Biochemist: The target is flagellar assembly factor FliW from Natranaerobiales: MKITSPHFGEIEVNEDKIITFPTGLIGFSDCKRYLLLEGEQGTPFWYLQSVEQEDLFFVMIDPTNFFEDYQIEPSSQDLAAIDLKESENAVILTLVTVPEQDIKSATVNLKGPVIINPDRRLGKQIVLHPSDYTTKHPLFNDQGTKARGAV

The starting design is a 90-residue minibinder: MSRRRRAAFGRSYPKNKEIQRGLAKLIIENEIRRILRRLERKAEREGDEEAAERIVELAMENPDALAENVRRNFRRSQERIRRKMKKLYE

Structure prediction before any mutation:
Amino acid sequence: MKITSPHFGEIEVNEDKIITFPTGLIGFSDCKRYLLLEGEQGTPFWYLQSVEQEDLFFVMIDPTNFFEDYQIEPSSQDLAAIDLKESENAVILTLVTVPEQDIKSATVNLKGPVIINPDRRLGKQIVLHPSDYTTKHPLFNDQGTKARGAV
Amino acid sequence: MSRRRRAAFGRSYPKNKEIQRGLAKLIIENEIRRILRRLERKAEREGDEEAAERIVELAMENPDALAENVRRNFRRSQERIRRKMKKLYE
């Protein structure tokens, strides 16, 4: 079966490549089935493309490429929700927002990462608490945002 | 009040490939600055003024080489995730 994304064109949907989010993403809880699409080679982007709403996708990055001190400890409940036995095998990605399509204002949600169990193809957007991480961490800030998280 | 945030999420994403490429370019430029700052701090810790000068020379002489280094790092990250997802990418 194929879907037509306004951004990616025709995408072939194989059931064995679908990642299920049993609780969806925050604000989109009724969309639960997604494809993880790789961005262009040598770019930082990953895309979570809904197979239920063809025009719905989320832009994500691997936060370790940008924030060397970013580390998360998902709760045991969060790990159980995606049947994750070996936490070192998780794929961790963070959502990117571009308010008003102003690329210089891009932010990354470090408090609400997406975790994926690649073996079971289950994912969940979790909320870290308590945490100093924020939901709208600026992606571009010479003085406030270093790769090491320094201001 | 914060309820509108997630509904607007899809509207706040890059609308077309031109915007996505512009964002990727800005990210790469920012990562180049991060790399240069990291190398500069290493040279300062080691007291290596010659290394500090080489960092400035590298930045001035080879801007495309630094961009390619950043792109290579993203390709390594892409490959690592691809390996974890093993059945999704052929």

Where do they meet?

Structural biologist: Binder helix 1 and the following loop lie against target Phe28, Phe58 and Val98. Helix 2 covers FliW's hydrophobic Phe45, Phe66, Ile103 and Phe140, while helix 4 follows its Gly39 to Pro44 loop and Trp46. Every structure and binding verdict here is computed, not measured. Each variant is built on the best design so far, the incumbent, and compared with it.

Biochemist: Do R5Y, R6H, L23M and R38Y improve binding? Arg5 and Arg6 graze FliW, Leu23 touches its Phe45, Ile103 and Phe140, and Arg38 pairs with its Glu68.

Structural biologist: No, predicted binding is worse. The pose shifts, Met23 trades target Phe140 for Val98, and Tyr38 loses the salt bridge. Either loss could contribute.

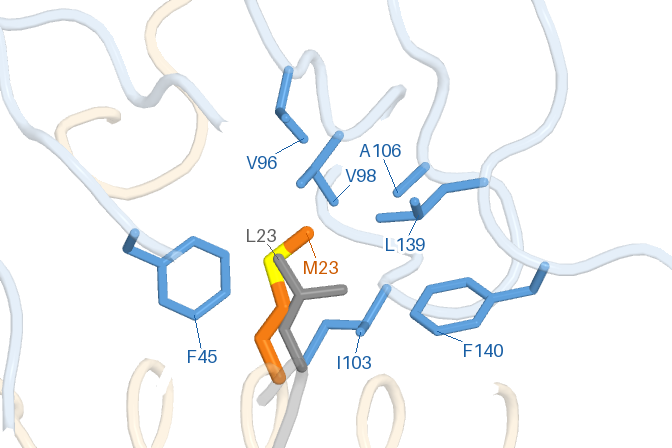
L23M, with the old side chain gray, the new orange, and target residues including Phe45, Ile103 and Phe140 blue. The close-ups each come from a single predicted structure, whose polar contacts are dashed; the text goes by what most predictions agree on, which may be fewer bonds.

Biochemist: Does the R34P, R37E, R75Q, L88M variant hold tighter? Arg34 brushes target Asn65 and Phe66, Arg37 has no steady partner, Arg75 meets target Gln41, and Leu88 target Arg121.

Structural biologist: Seemingly not; its modelled grip loosens. Gln75 adds target Gly42 and Met88 adds target Pro118, but proline, lacking a backbone amide hydrogen, may destabilize helix 2.

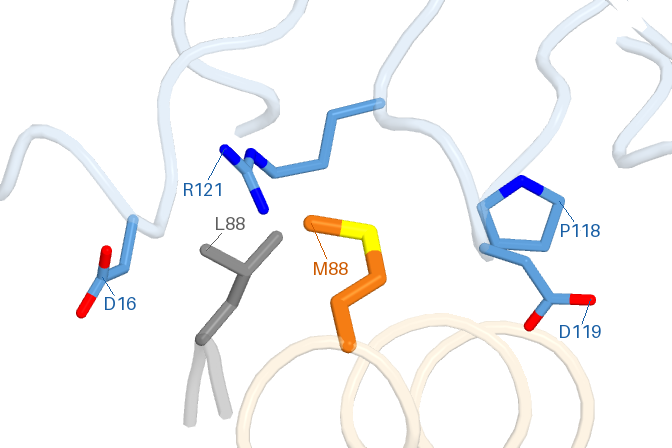
L88M near target Pro118 and Arg121, with the old binder laid onto the new pose.

Biochemist: Predict the consequence of G10Y, R11L, P14L and S77N. Gly10 is unengaged, Arg11 hydrogen-bonds to target Gln101, Pro14 touches target Val59 and Val98, and Ser77 bonds to target Asp62 and Asn65.

Structural biologist: Engagement is expected to stay similar. Tyr10 reaches target Thr97, Leu11 switches to target Leu56, and Leu14 and Asn77 keep the old partners. Losing binder Ser12's backbone bond to target Val98 may offset any gains.

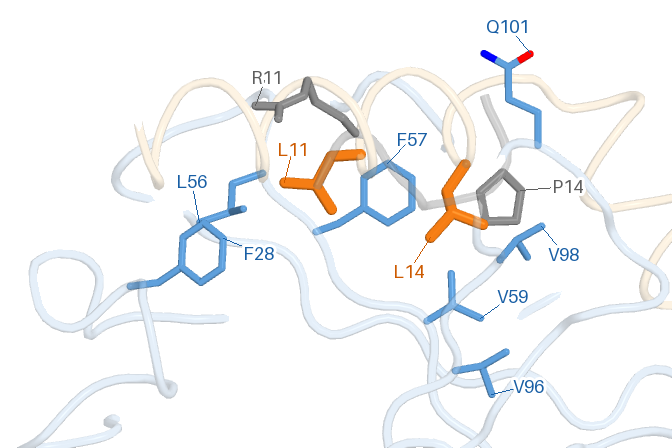
P14L and R11L with target Leu56, Val59, Val98 and Gln101.

Biochemist: Are A24L and Q78N likely to be harmful? Ala24 touches target Thr43 and Phe45; Gln78 lies against FliW's Glu38 and Trp46 and hydrogen-bonds along the neighboring loop's backbone.

Structural biologist: No, they are predicted to help, and this becomes the incumbent. Leu24 rests on target Thr43, while Asn78 bonds to that residue's backbone and to target Trp46. Either leucine's larger nonpolar surface or the shorter amide could be responsible.

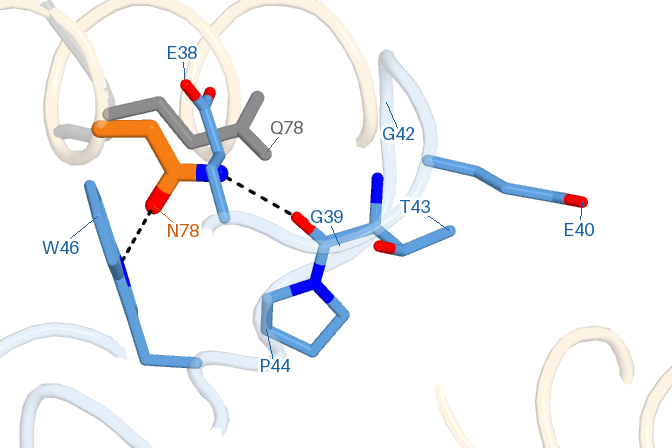
Q78N beside target Glu38, Thr43 and Trp46.

Biochemist: Do S77N and N78Y make it bind better? They replace the serine beside target Asp62 and the asparagine bonded to target Thr43 and Trp46.

Structural biologist: No, computed binding is far worse. Tyr78 presses against target Glu38, Gly39 and Trp46, the asparagine's bonds disappear, and the pose moves. S77N appeared in a neutral variant, so I suspect the bulky, rigid ring.

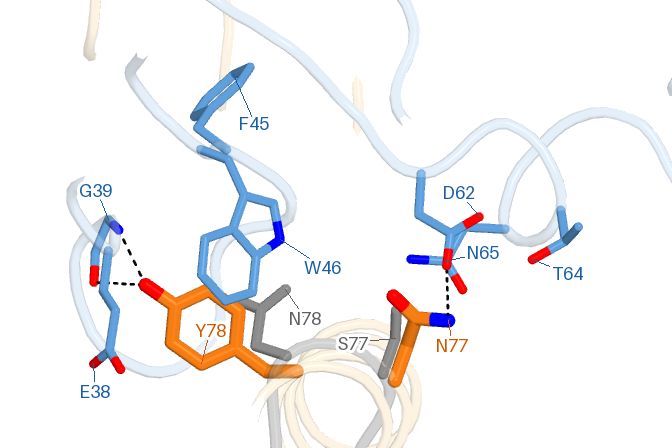
N78Y and S77N with target Glu38, Trp46, Asp62 and Asn65.

Biochemist: Do R11F, Y13M, R82Y and Y89H tighten the hold? Arg11 grazes target Val98, Tyr13 contacts target Tyr47, Val59 and Val98, Arg82 pairs with target Glu38, and Tyr89 meets target Asp16 and Lys17.

Structural biologist: Apparently not; the predicted hold loosens. Met13 retains only target Val59, and the other new side chains merely skim FliW. Reduced packing and the lost Arg82 salt bridge are plausible causes.

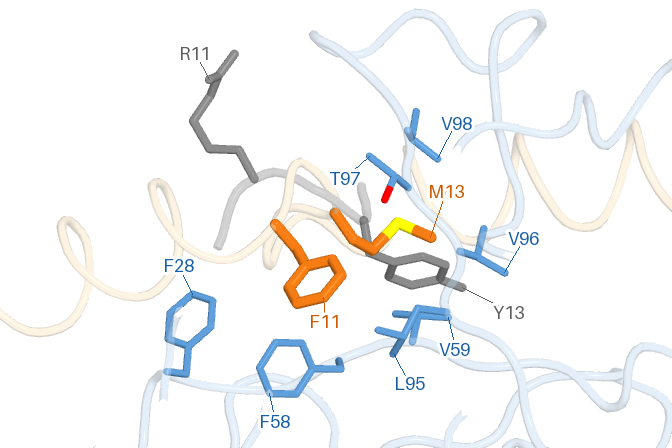
Y13M and R11F near target Val59, Val96 and Val98.

Biochemist: What should follow from L23Y, R38N, R82H and L88K? Leu23 occupies the hydrophobic patch, the arginines pair with target Glu68 and Glu38, and Leu88 touches target Pro118, Asp119 and Arg121.

Structural biologist: Much weaker predicted engagement, with a shifted pose. Tyr23 keeps the same neighbors, but both salt bridges vanish and Lys88 finds no lasting partner. The losses probably compound.

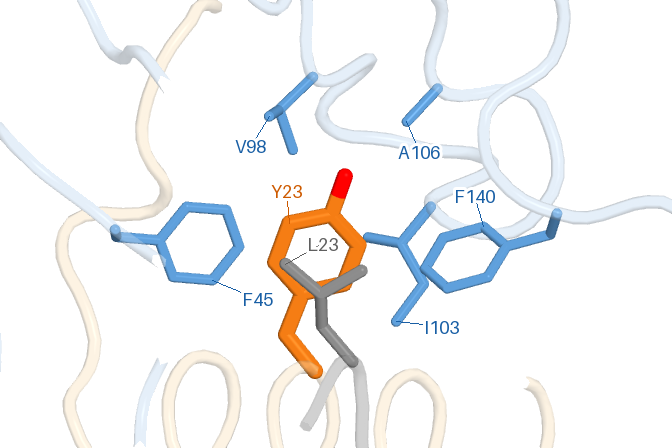
L23Y among target Phe45, Val98, Ile103 and Phe140.

Biochemist: Would Y13G, L26A, V56A and K84R hurt? Tyr13 contacts target Tyr47, Val59 and Val98; Leu26 touches target Ile103, Lys104 and Phe140. Val56 is unengaged, and Lys84 bonds to FliW's backbone at Glu88 and Ala90.

Structural biologist: No, they are predicted to be neutral, so the incumbent stays. Arg84 preserves those bonds, Ala26 keeps only target Phe140, and Gly13 loses contact. Binder Ile19 now meets target Val98, perhaps compensating.

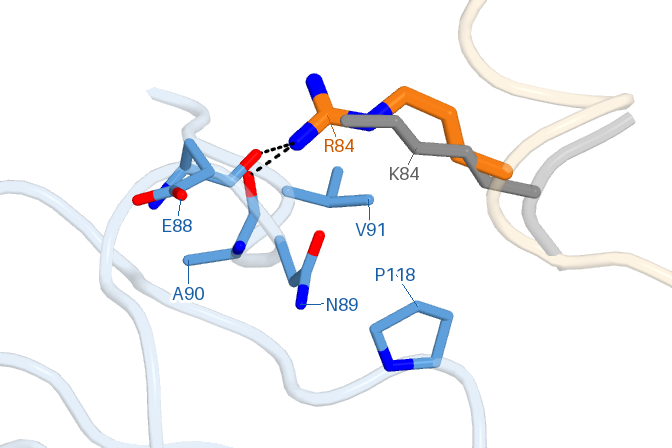
K84R beside target Glu88, Ala90 and Val91.

Biochemist: Do R71N, F74M, N78I and K84I improve binding? Arg71 touches target Gly42, and Phe74 nestles among FliW's Gly42, Thr43, Pro44, Asn65 and Phe66. Asn78 and Lys84 hydrogen-bond to its backbone.

Structural biologist: No, the prediction is far worse, with no reliable placement of the binder. I can only infer that removing the ring and those hydrogen bonds together unseats helix 4.

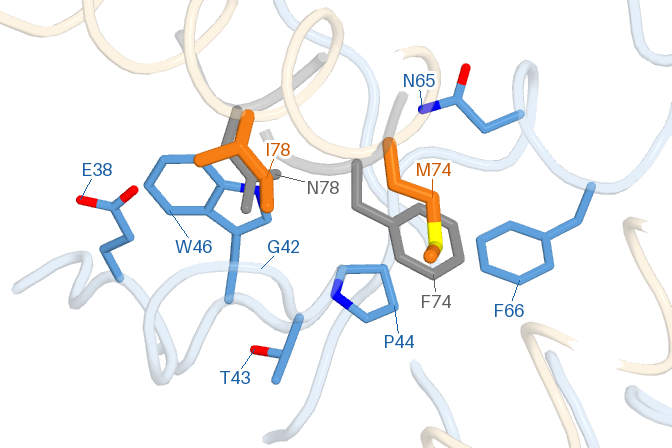
F74M and N78I with target Pro44, Trp46 and Phe66.

Biochemist: Does the R34Y, R75L variant grip more tightly? Arg34 bonds to target Phe66's backbone and touches target Thr145; Arg75 rests on target Gln41.

Structural biologist: Seemingly not; its modelled grip stays similar. Tyr34 bonds to target Glu68 and lies against target Thr145 and Arg148, while Leu75 keeps the same partner. It looks like an even exchange.

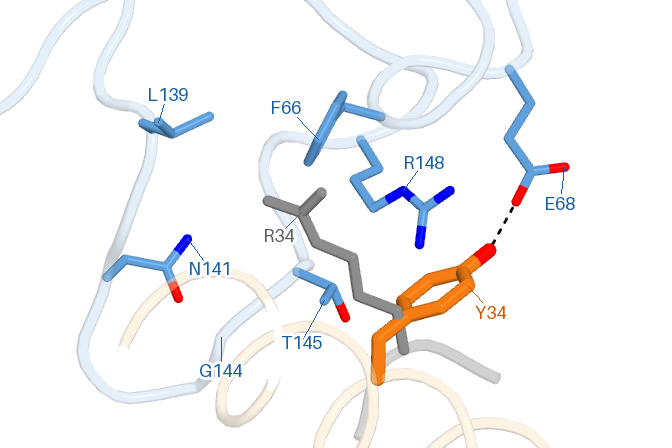
R34Y near target Glu68, Thr145 and Arg148.

Biochemist: Predict the effect of R5K, R6E, L26S and F74T. Arg5 touches target Phe28, Arg6 pairs with target Asp55, Leu26 covers target Ile103 and Phe140, and Phe74 sits by target Pro44 and Phe66.

Structural biologist: Far weaker engagement is expected, and no trustworthy pose emerges. Glu6 may repel target Asp55, and threonine probably cannot fill the ring's space. Both variants lacking Phe74 fare badly, though neither isolates it.

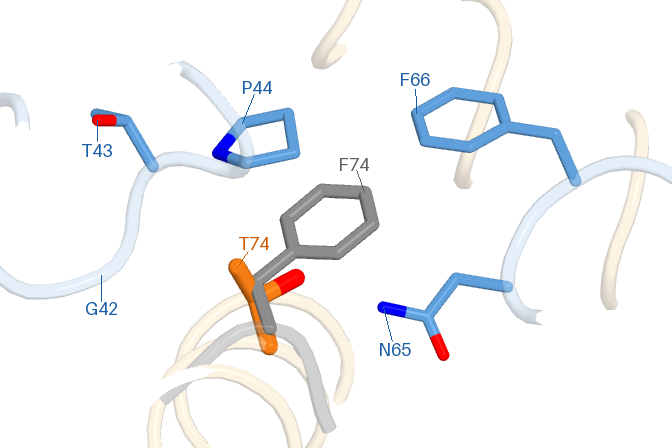
F74T with target Pro44, Asn65 and Phe66.

Biochemist: Are G10K, N30F, N78M and L88I likely to do harm? Gly10 has no steady contact, Asn30 touches target Phe140, Asn78 bonds to target Thr43 and Trp46, and Leu88 adjoins target Pro118, Asp119 and Arg121.

Structural biologist: No, predicted binding improves, and all four enter the incumbent. Lys10 makes a backbone hydrogen bond with target Gln101, and binder Arg11 gains backbone bonds nearby. Phe30 meets target Phe140, Met78 lies along target Glu38, Gly39 and Trp46, and Ile88 reaches target Lys17. Flexible methionine may fit where tyrosine seemed awkward, but no single mutation can take the credit.

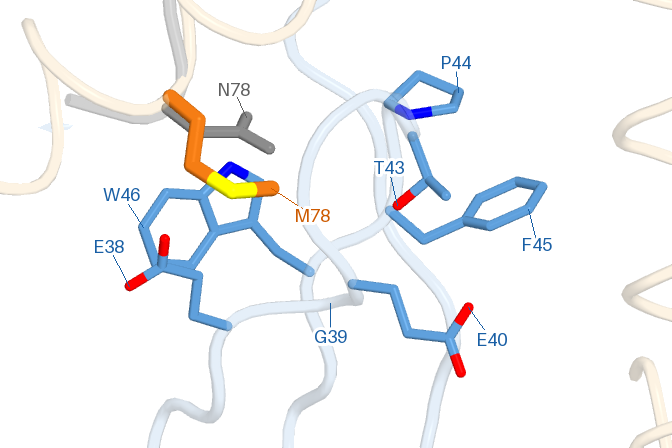
N78M beside target Glu38, Gly39 and Trp46.

Biochemist: Do R6D, F9Q, R11V and I27A improve on that? Arg6 pairs with target Asp55, Phe9 contacts FliW's Phe28 and Leu56 through Phe58, Arg11 bonds to its Glu100 and Gln101, and Ile27 touches its Phe45, Phe66, Leu139 and Phe140.

Structural biologist: No, computed binding is far worse, and the binder's position becomes uncertain. The likely cost is stripping two hydrophobic patches while placing a negative charge near target Asp55.

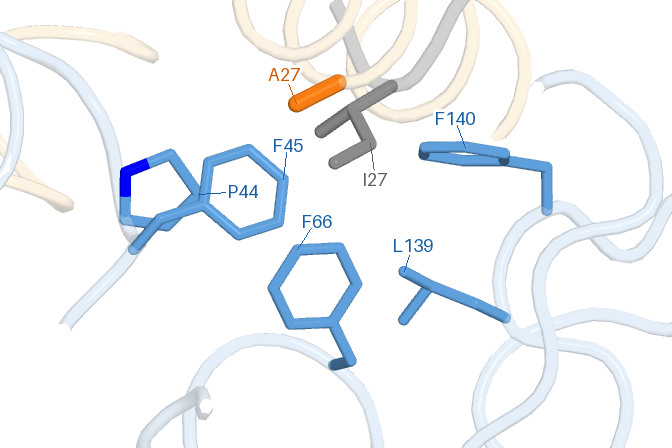
I27A among target Phe45, Phe66, Leu139 and Phe140.

Biochemist: Does the A8S, N16L variant hold tighter? Ala8 lacks a steady partner, and Asn16 just brushes target His7.

Structural biologist: Seemingly not; the predicted grip weakens. Ser8 grazes target Phe57, and Leu16 settles against target His7 and Phe57. However, binder Met1 loses target Phe28, Gln53 and Leu56, so the new packing may come at the N-terminus's expense.

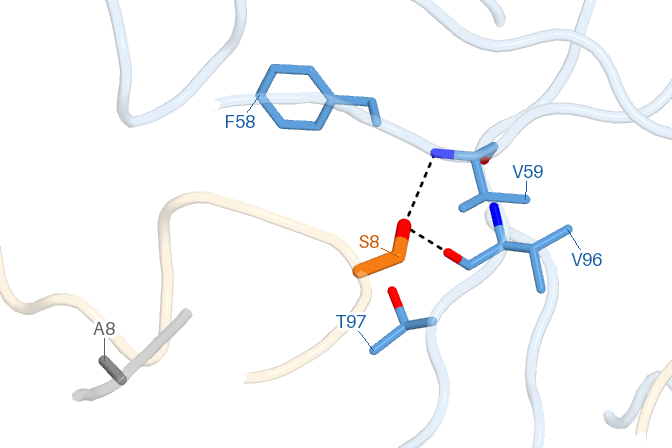
A8S near target Phe58, Val59 and Thr97, with the old binder laid onto the new pose.

Biochemist: What do you expect from L24Q and R71M? Leu24 touches target Thr43 and Phe45, and Arg71 bonds to target Gly42's backbone.

Structural biologist: Much weaker engagement is predicted. Gln24 retains only target Thr43, Met71 cannot make the hydrogen bond, and binder Arg6 loses its salt bridge. A polar amide may suit this hydrophobic edge poorly.

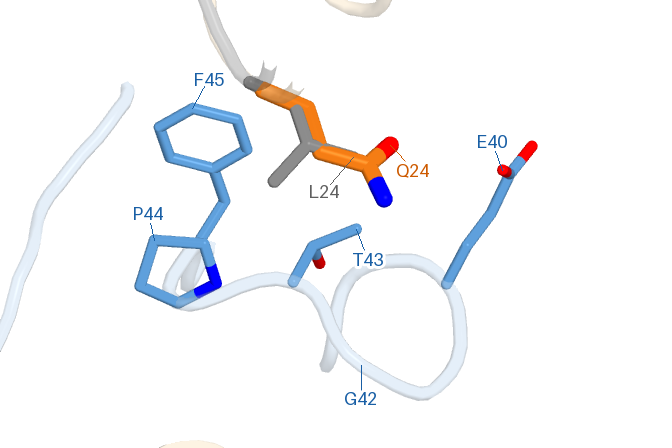
L24Q beside target Gly42, Thr43 and Phe45.

Biochemist: Is L24Q harmful when paired with N16L instead? Again, Leu24 starts against target Thr43 and Phe45, and Asn16 near target His7.

Structural biologist: Yes, the pair is predicted to be very harmful. Gln24 keeps both neighbors, while Leu16 again meets target His7 and Phe57 and binder Met1 loses contacts. N16L cost less alongside A8S, which implicates glutamine, perhaps through the penalty for burying its amide.

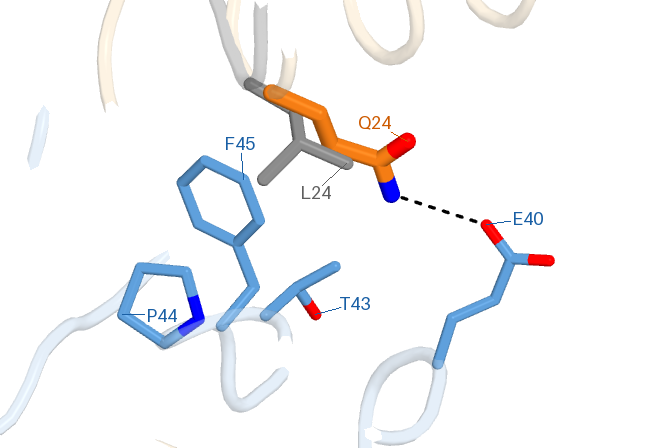
L24Q with target Thr43, Pro44 and Phe45.

Biochemist: Do R5L and A8S improve binding? Arg5 contacts target Gly27 and Phe28 and pairs with target Asp30; Ala8 is unengaged.

Structural biologist: No, predicted binding stays about the same. Leu5 keeps only target Phe28, and Ser8 makes no lasting contact. That salt bridge seems dispensable, and N16L now looks the likelier culprit in its pairing with A8S.

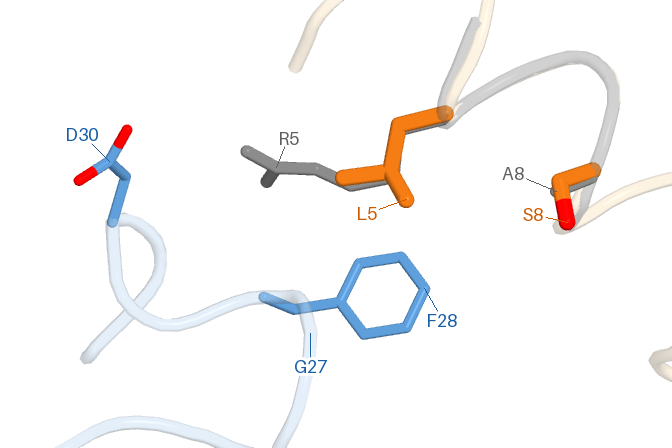
R5L and A8S with target Gly27, Phe28 and Asp30.

Biochemist: Which design comes out best?

Structural biologist: The incumbent with G10K, A24L, N30F, Q78M and L88I, which has a confidently modelled interface and is predicted to bind better than the start: MSRRRRAAFKRSYPKNKEIQRGLLKLIIEFEIRRILRRLERKAEREGDEEAAERIVELAMENPDALAENVRRNFRRSMERIRRKMKKIYE

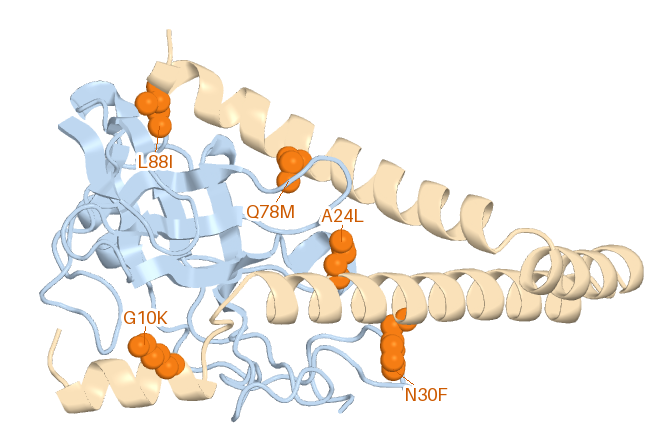
The final complex, with the target pale blue, the binder pale orange, and side chains differing from the start as orange spheres.

Biochemist: So what does FliW want from a binder?

Structural biologist: The predictions favor a hydrophobic face on helix 2, with binder Leu23, Leu24, Ile27 and Phe30 covering the patch around target Phe45 and Phe140. They also favor aromatic rings at binder positions 9 and 74, and backbone bonds from helix 1 to the loop around target Gln101. On helix 4, they favor methionine at 78 against target Trp46, Arg82 opposite target Glu38, lysine or arginine at 84, and an aliphatic side chain at 88.

Since the mutations come in groups, individual preferences remain inferences. Still, the predictions argue against glutamine at binder position 24, leucine at 16, tyrosine at 78, an acid at 6, proline within helix 2, and smaller side chains at 9, 27 or 74.